Reading the interface of a Hikeshi minibinder

The target is human Hikeshi (HIKESHI): MFGCLVAGRLVQTAAQQVAEDKFVFDLPDYESINHVVVFMLGTIPFPEGMGGSVYFSYPDSNGMPVWQLLGFVTNGKPSAIFKISGLKSGEGSQHPFGAMNIVRTPSVAQIGISVELLDSMAQQTPVGNAAVSSVDSFTQFTQKMLDNFYNFASSFAVSQAQMTPSPSEMFIPANVVLKWYENFQRRLAQNPLFW

The starting design is a helical minibinder of 119 residues: TPYAKAMLLRWKAILYRKQGDLEKAIEKLEEALRLNPKDPYAYLSLGKIYKRKGELEKAKEAFERAIEINPDSPLAWYRLARLYEEEGDTEEALKELEEAYELAPENEEIKKELERLEK

Predicted structure:
């Protein structure tokens, strides 16, 4: 459904569903994170008229969760990069997670995604400095790298019916990640701006 | 897949509920449950809709089905507790609320409701 990427870490694609319309990713060691990429996996689009509000939660000096609206993902903008390095002392935002956000480890930061009406999202204001321009060269490189990896790996997917008794699952041969890495490095060395 | 289609139907039901078309929302949730009969989030949605319609017994049944499928969800226990409270059954409300507390002891809203009902 959704993915969450931090530079230098494995992509997370298994969000914890905490309500019928809310999903969470844990971000351990959040103090070392400067940017987070949130994206749709592309298998299930939002219904027309809906989108996702993206929140960041971190524990304040008292260990209490502080929630901040980072921005949005929609069918028209299915991925976004958010800067979180400057948010560790910011004010909380109005948020939909307060009642049932399932805060089990308040020392761990979280990304929360709430599925909402586009009209409701249009009335929300992200925290300042969280909405990073998607035209940032590093940001664009990261988004294109993710798209490149996903498209490459997906082209090697095999039907689970051919490999296991659970036919609804898909598998990727183990060497696909290495092939992608070698190809991406070669292209980057030939043209650092090929992305 | 049937699970992906069921999820889309459940999201369409959320859209209809937020638009105030509760009957279409129920229809989509029932269609989703035919594809995925053990979807706790479909039952959570049904419970919320029935509560809005004032059909408290159906709302209670829906939240109980969500608990049967996923007893580790503090949300289902919390919503059930609030229904018992609205019916004036404080004893049962406290029992369900204590289950939600055990699952999410750091949740401030659950703590506040526990303190309020125990006084």
């Amino acid at each position: 459904m959704f993915g969450c990427l931090v530079a230098g870490r494995l992509v997370q694609t298994a969000a914890q569903q905490v309500a019928e319309d809310k999903f969470v990713f844990d971000l351990p060691d959040y103090e070392s994170i400067n940017h987070v990429v949130v994206f749709m996996l592309g298998t299930i689009p939002f219904p027309e008229g809906m989108g996702g509000s993206v929140y960041f939660s971190y524990p304040d000096s008292n260990g209490m969760p502080v929630w901040q609206l980072l921005g949005f993902v929609t069918n028209g903008k299915p991925s976004a990069i958010f800067k979180i390095s400057g948010l560790k002392s910011g004010e909380g935002s109005q948020h939909p997670f307060g009642a049932m956000n399932i805060v089990r480890t308040p020392s761990v930061a979280q990304i929360g995604i709430s599925v909402e009406l586009l009209d409701s999202m249009a009335q929300q204001t992200p925290v300042g400095n969280a909405a990073v321009s998607s035209v940032d060269s590093f940001t664009q490189f990261t988004q294109k790298m993710l798209d490149n990896f996903y498209n490459f790996a997906s082209s090697f997917a095999v039907s689970q019916a051919q490999m296991t008794p659970s036919p609804s699952e898909m598998f990727i041969p183990a060497n696909v990640v290495l092939k992608w890495y070698e190809n991406f490095q070669r292209r980057l060395a030939q043209n650092p701006l090929f992305w | 897949t049937p699970y992906a289609k069921a999820m889309l139907l459940r999201w369409k039901a959320i859209l209809y509920r937020k638009q105030g078309d509760l009957e279409k929302a129920i229809e989509k949730l029932e269609e989703a449950l035919r594809l995925n009969p053990k979807d706790p989030y479909a039952y959570l949605s049904l419970g919320k809709i029935y509560k809005r319609k004032g059909e408290l017994e159906k709302a209670k049944e829906a939240f109980e089905r969500a608990i049967e499928i996923n007893p580790d969800s503090p949300l289902a226990w919390y919503r059930l507790a609030r229904l018992y409270e609205e019916e004036g059954d404080t004893e049962e409300a406290l029992k369900e609320l204590e289950e939600a507390y055990e699952l999410a002891p750091e949740n401030e809203e659950i703590k506040k409701e526990l303190e309020r009902l125990e006084k």

The target site includes a hydrophobic patch (Met1, Phe2, Phe23, Ile44, Phe46, Pro47, Met50), a strand leading into acidic Glu20 and Asp21, and a short helix from Gly98 to Met100. Nothing here is measured in a lab: structures and outcomes alike are computed predictions. Each step makes substitutions in the baseline, the best binder so far.

What happens with p.Tyr41Ser? In binder helix 3, Tyr41 hydrogen-bonds to the backbone of target Gln17 and lies against Gln17, Ala19 and Glu20.

Result: Predicted affinity is much lower, and the binder cannot be placed reliably. Serine keeps a hydroxyl but probably lacks the reach and surface of the ring.

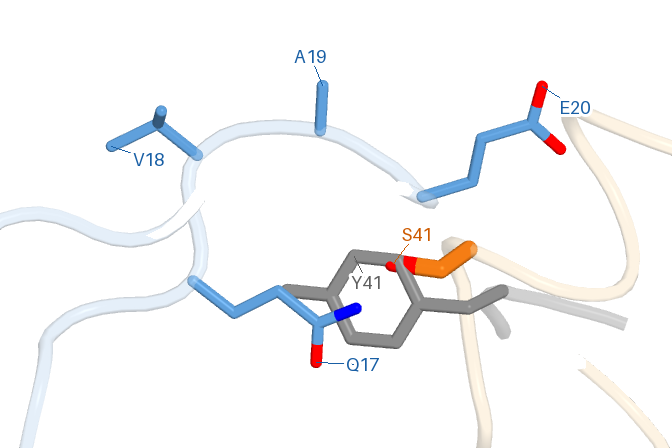
Here p.Tyr41Ser has its old side chain in gray and its new one in orange, with target Gln17, Val18, Ala19 and Glu20 in blue. Dashes in these pictures mark polar contacts in a single prediction; the text counts only contacts that most of the models share.

How do p.Arg79Met, p.Leu97Tyr and p.Ala104Asp fare together? Binder Arg79, in helix 5, forms a salt bridge with target Glu20; the others make no steady contact.

Result: The combination has lower predicted affinity and no dependable pose. Losing the salt bridge is a plausible cause, though it is not tested alone.

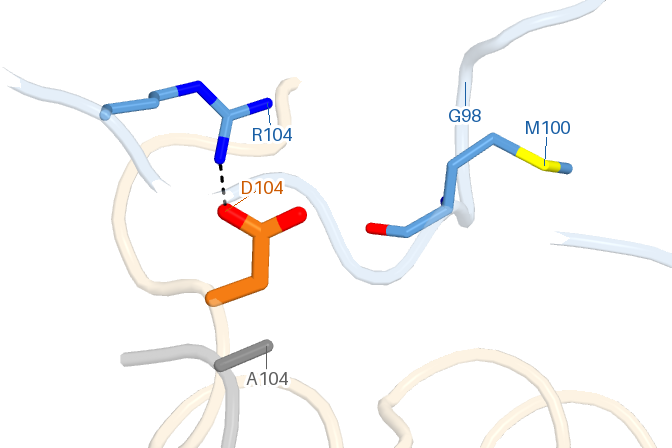
Binder p.Ala104Asp is shown with target Gly98, Met100 and Arg104.

What does p.Met7Phe do? In binder helix 1, Met7 rests against target Met1 and Ile44.

Result: Predicted affinity is far lower, with the placement uncertain. Both side chains are hydrophobic, so this spot may need methionine's slim, flexible shape.

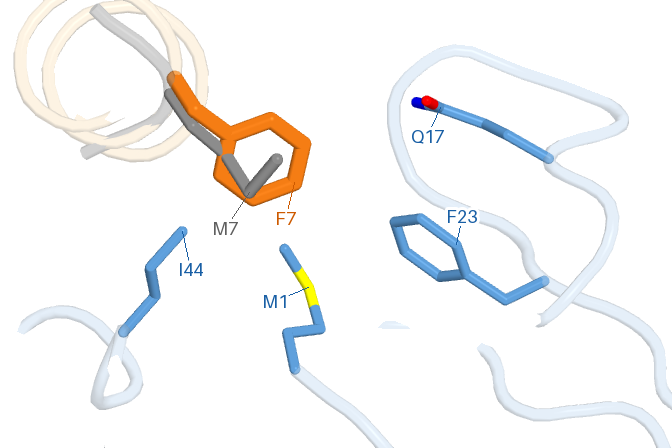
Target Met1, Gln17, Phe23 and Ile44 appear around p.Met7Phe.

What about p.Arg65Lys, at a helix 4 position with no steady target contact?

Result: Predicted affinity is about the same, and the baseline stays. Binder Lys65 keeps the charge and remains away from the target, although a few contacts shift elsewhere.

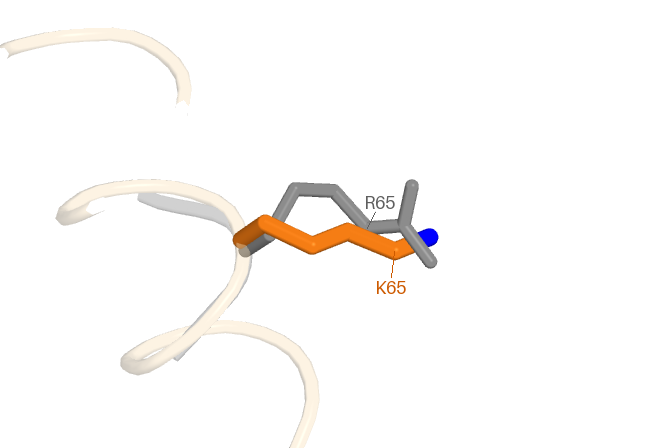
The view of p.Arg65Lys has no target residue close enough to draw.

What follows from p.Ser45Asn? Binder Ser45, in helix 3, only grazes target Glu20.

Result: Predicted affinity is much lower, and no reliable complex emerges. The larger asparagine may crowd target Glu20 where it pairs with binder Lys48 and Arg79.

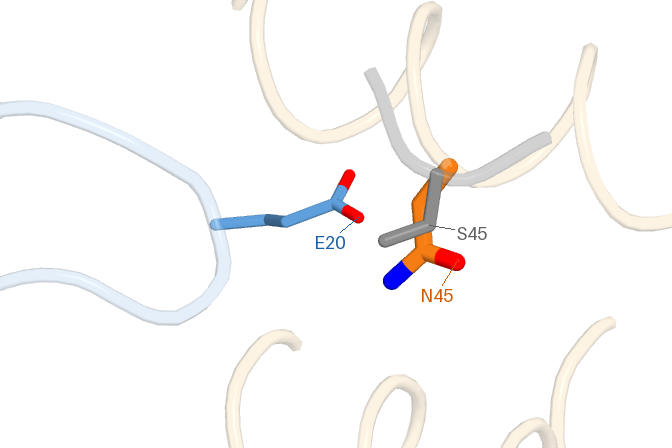
Binder p.Ser45Asn is shown beside target Glu20.

How does p.Gln19Arg compare? Binder Gln19 sits in helix 1 without a steady target partner.

Result: Predicted affinity is slightly higher, making this the baseline. Arg19 brushes target Gly49 and Leu117, and binder Leu8 now meets target Ile44. The longer side chain may extend the interface a little.

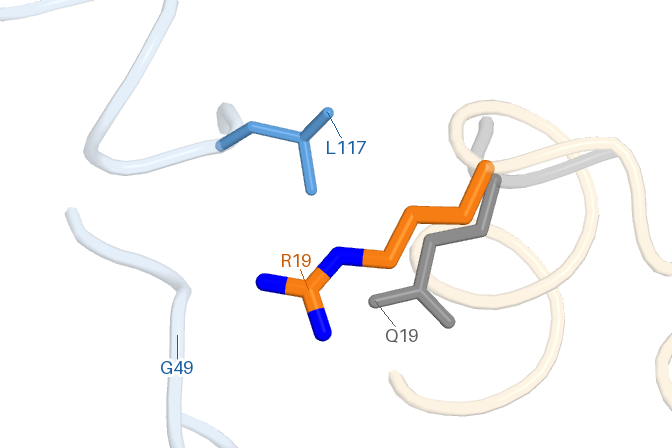
Target Gly49 and Leu117 accompany p.Gln19Arg.

What comes of p.Lys12Arg, p.Ser45Asn and p.Glu86Arg? Binder Lys12 leans on target Pro47, binder Ser45 skims target Glu20, and binder Glu86 has no steady contact.

Result: Predicted affinity is far lower, and the pose is unresolved. Asn45 is the likeliest cause, since it produces a similar drop alone.

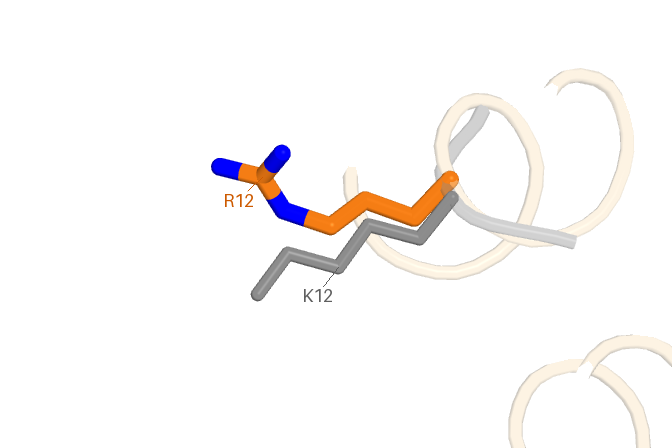
For p.Lys12Arg, the old binder is laid onto the new pose, with no target residue near enough to draw.

What do p.Ala4Leu, p.Leu44Asn and p.Glu109Leu change? Binder Ala4 touches target Ile44, and binder Leu44 grazes target Glu20. In helix 7, binder Glu109 contacts target Ala99 and hydrogen-bonds to its backbone.

Result: Predicted affinity holds level, so the baseline stays. Leu4 and Asn44 keep the same partners, while Leu109 trades the hydrogen bond for added contact with target Met64 and Pro65. Gains and losses here and elsewhere may cancel.

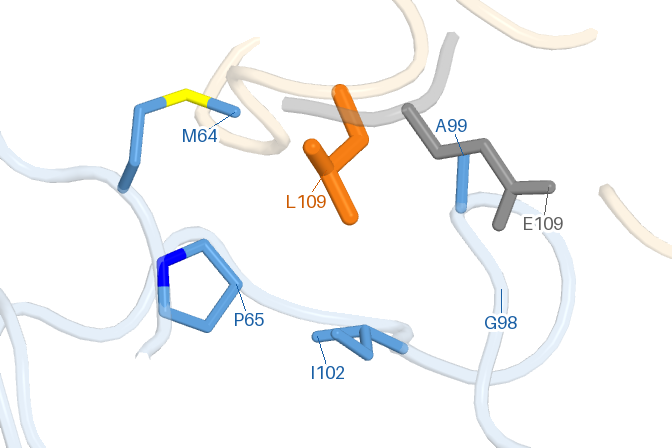
With the old binder laid onto the new pose, p.Glu109Leu appears near target Met64, Pro65 and Ala99.

How do p.Lys12Arg, p.Leu75Met and p.Tyr78Trp turn out? Binder Lys12 meets target Pro47, while helix 5 residues Leu75 and Tyr78 meet target Ala19 and Ala99, respectively.

Result: The design has much lower predicted affinity and no trustworthy placement. Reshaping helix 5 may spoil its fit against the two alanines, but no substitution is isolated.

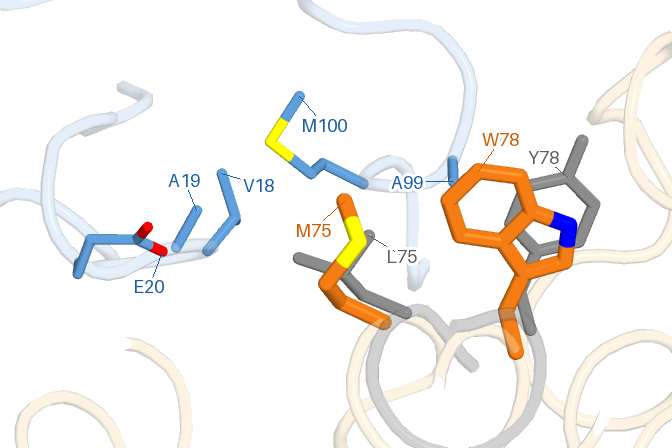
Binder p.Leu75Met and p.Tyr78Trp are shown with target Ala19, Glu20, Ala99 and Met100.

What is the effect of p.Arg10Asp, p.Ser45Asn, p.Pro74His and p.Glu109Leu? Binder Arg10 and Ser45 both skim target Glu20, and Arg10 also skims target Gln17. Binder Pro74 contacts target Asn101, and binder Glu109 bonds to the backbone of target Ala99.

Result: Predicted affinity is far lower, without a settled pose. Asn45 could account for this alone, although Asp10 might also repel target Glu20.

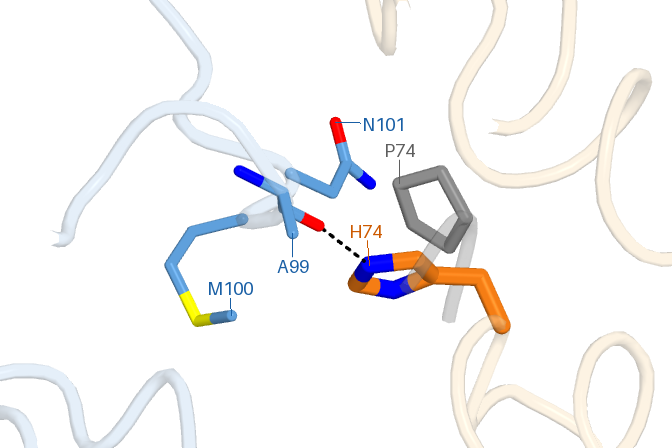
Target Ala99, Met100 and Asn101 are drawn around p.Pro74His.

What happens when helix 1 takes p.Ala4Val, p.Lys5Arg, p.Leu8Phe, p.Lys12Arg and p.Leu15Met? Binder Ala4 and Leu8 touch target Ile44, Lys12 touches target Pro47, and Leu15 touches target Met50. Binder Lys5 has no steady partner.

Result: Predicted affinity is higher, and all five enter the baseline. Met15 spans target Pro47 and Met50, Val4 stays against target Ile44, Phe8 and Arg12 touch only lightly, and Arg5 remains free. Binder Arg17 gains a salt bridge to target Glu20. The helix may sit better overall, though no single substitution can take credit.

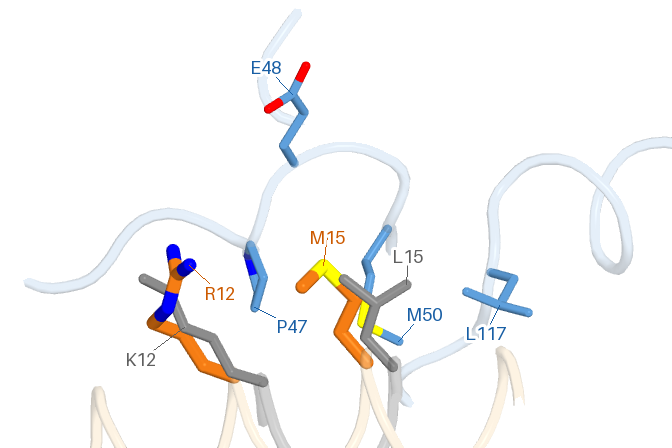
Binder p.Leu15Met and p.Lys12Arg appear with target Pro47, Glu48, Met50 and Leu117.

What about p.Glu31Lys, p.Arg65Lys, p.Glu98Lys and p.Ala104Asp? None of these binder positions contacts the target steadily.

Result: Predicted affinity is essentially unchanged, and the baseline stands. Binder Asp104, in a loop, forms a salt bridge with target Arg104, perhaps offset by lost contacts with target Asn101. Its tolerance here suggests that Met79 or Tyr97 explains the drop in the earlier Asp104 design.

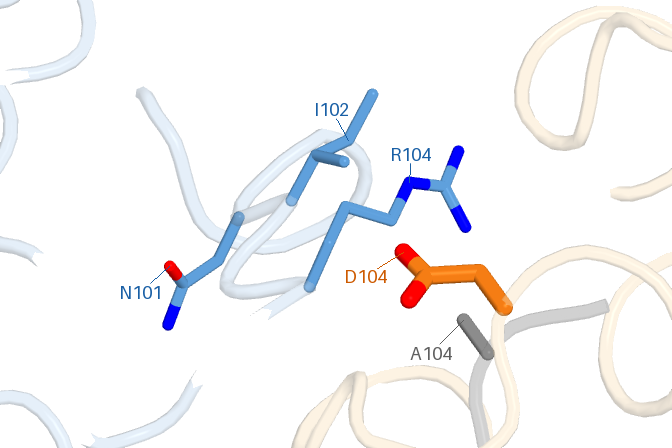
Target Asn101, Ile102 and Arg104 are shown near p.Ala104Asp.

Where do p.Met15Leu, p.Ser45Asn and p.Glu85Lys lead? Binder Met15 lies against target Pro47 and Met50, binder Ser45 grazes target Glu20, and binder Glu85 lacks a steady contact.

Result: Predicted affinity is much lower, and the complex is poorly defined. Suspicion again falls on Asn45.

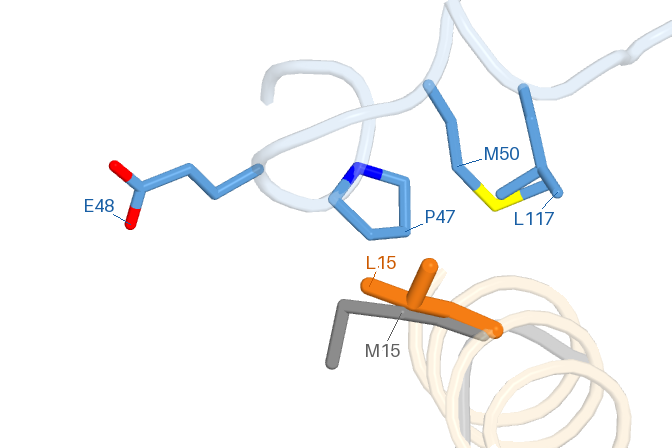
The old binder is laid onto the new pose to show p.Met15Leu with target Pro47, Met50 and Leu117.

How do p.Arg10Met, p.Met15Leu and p.Glu31Lys compare? Binder Arg10 brushes target Gln17 and Glu20, binder Met15 covers target Pro47 and Met50, and binder Glu31 has no steady partner.

Result: With predicted affinity about level, the baseline is kept. Met10 rests on target Glu20 and Leu15 on target Met50 and Leu117, while binder Arg17 and Lys18 lose salt bridges to target Asp21. Opposing effects may be hidden in the total.

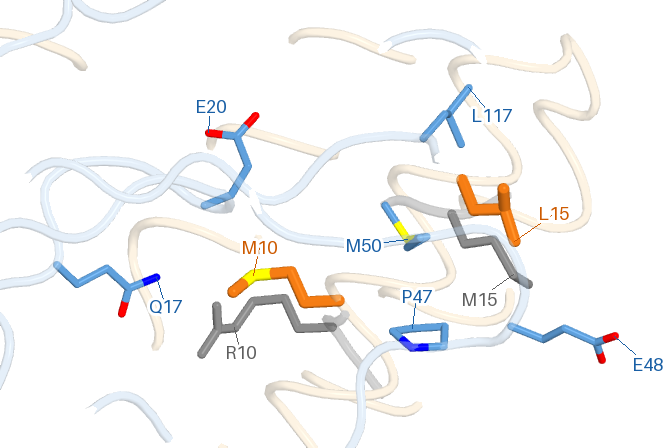
Binder p.Met15Leu and p.Arg10Met appear with target Gln17, Glu20, Pro47, Met50 and Leu117.

What do p.Phe8Met, p.Glu31Lys and p.Lys53Gln do? Binder Phe8 lightly touches target Ile44; the other positions, in helices 2 and 3, make no steady contact.

Result: A slightly higher predicted affinity carries all three into the baseline. Met8 still only grazes target Ile44 and the other two gain no partner, so the contacts do not explain the rise.

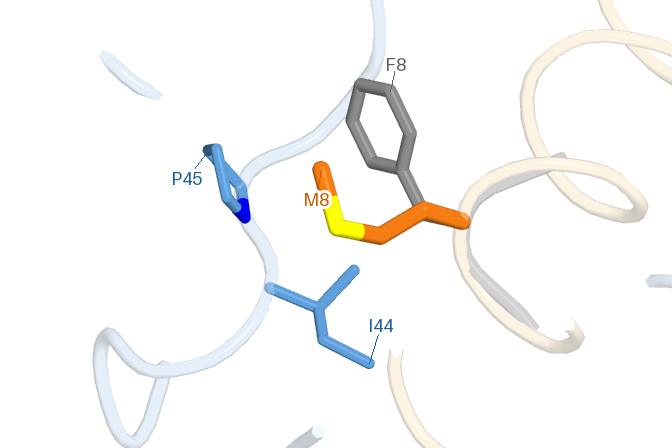
Target Ile44 and Pro45 are drawn beside p.Phe8Met.

What follows from p.Met15Ile, p.Lys18Asn and p.Asn107Met? Binder Met15 meets target Pro47 and Met50. Binder Lys18 forms a salt bridge with target Asp21 and lies along target Met50, Glu116 and Leu117. In a binder loop, Asn107 hydrogen-bonds to the backbone of target Gly98.

Result: Predicted affinity is far lower, leaving no reliable pose. Asn18 lacks lysine's charge and reach, Met107 has no amide, and branched Ile15 suits a helix less well. Any of these could contribute.

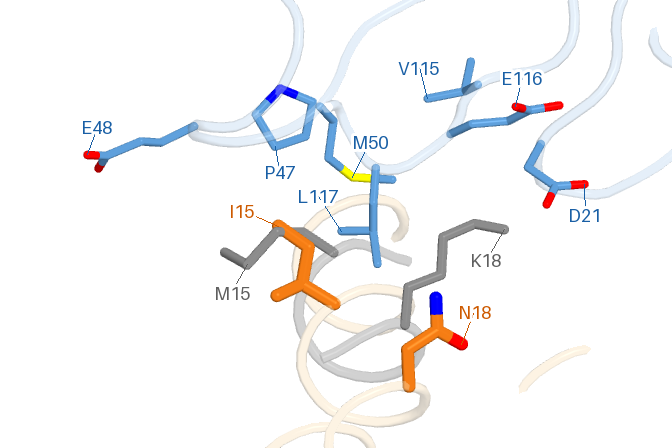
Binder p.Met15Ile and p.Lys18Asn are shown with target Asp21, Pro47, Met50, Glu116 and Leu117.

What does p.Arg10Met do alone? In helix 1, binder Arg10 makes only glancing contact with target Gln17 and Glu20.

Result: Predicted affinity is higher, and the substitution is kept. Met10 just reaches target Glu20, while binder Trp11 gains contact with target Pro45. The helix may settle more closely, although the earlier level outcome with Met10 suggests that the benefit depends on the surrounding sequence.

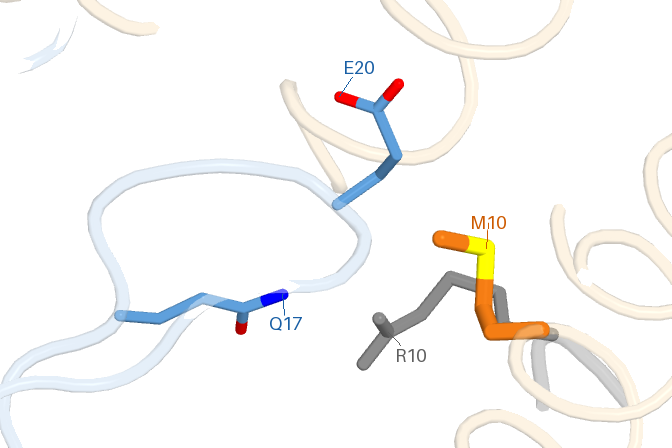
Target Gln17 and Glu20 appear beside p.Arg10Met.

This last baseline is the best design overall, with much higher predicted affinity than the start and a moderately confident interface. It carries p.Ala4Val, p.Lys5Arg, p.Leu8Met, p.Arg10Met, p.Lys12Arg, p.Leu15Met, p.Gln19Arg, p.Glu31Lys and p.Lys53Gln.

Its sequence is: TPYVRAMMLMWRAIMYRKRGDLEKAIEKLEKALRLNPKDPYAYLSLGKIYKRQGELEKAKEAFERAIEINPDSPLAWYRLARLYEEEGDTEEALKELEEAYELAPENEEIKKELERLEK

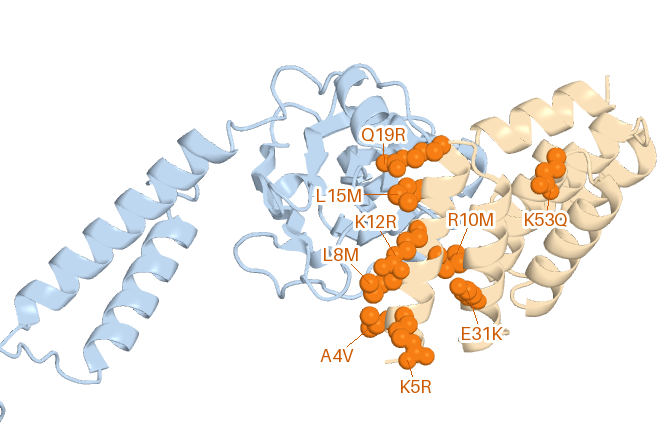
The final complex shows the target in pale blue, the binder in pale orange and side chains that differ from the start as orange spheres.

Against Hikeshi's hydrophobic patch, the predictions favor a binder helix with flexible Met7, methionine or leucine at position 15, and Met10 alongside. Binder Trp11 sits at the center of that patch, although no step tests it. At the edge, binder Arg19 reaches target Leu117 and the backbone of target Glu48.

Around the acidic loop, the favored design offers long, positive side chains: binder Arg17, Lys48 and Arg79 pair with target Glu20, and binder Arg17 and Lys18 with target Asp21. Nearby, the predictions favor aromatic Tyr41 and small Ser45 on the binder. Binder Leu75, Tyr78 and Ile110 cover target Ala99, while polar Asn107 and Glu109 bond to the target backbone there.

The predictions argue most clearly against Phe7, Ser41 and Asn45 in the binder, each of which sharply lowers predicted affinity alone. With less certainty, because the substitutions come in groups, they also discourage removing the charge of binder Lys18 or Arg79, or reshaping binder positions 75 and 78.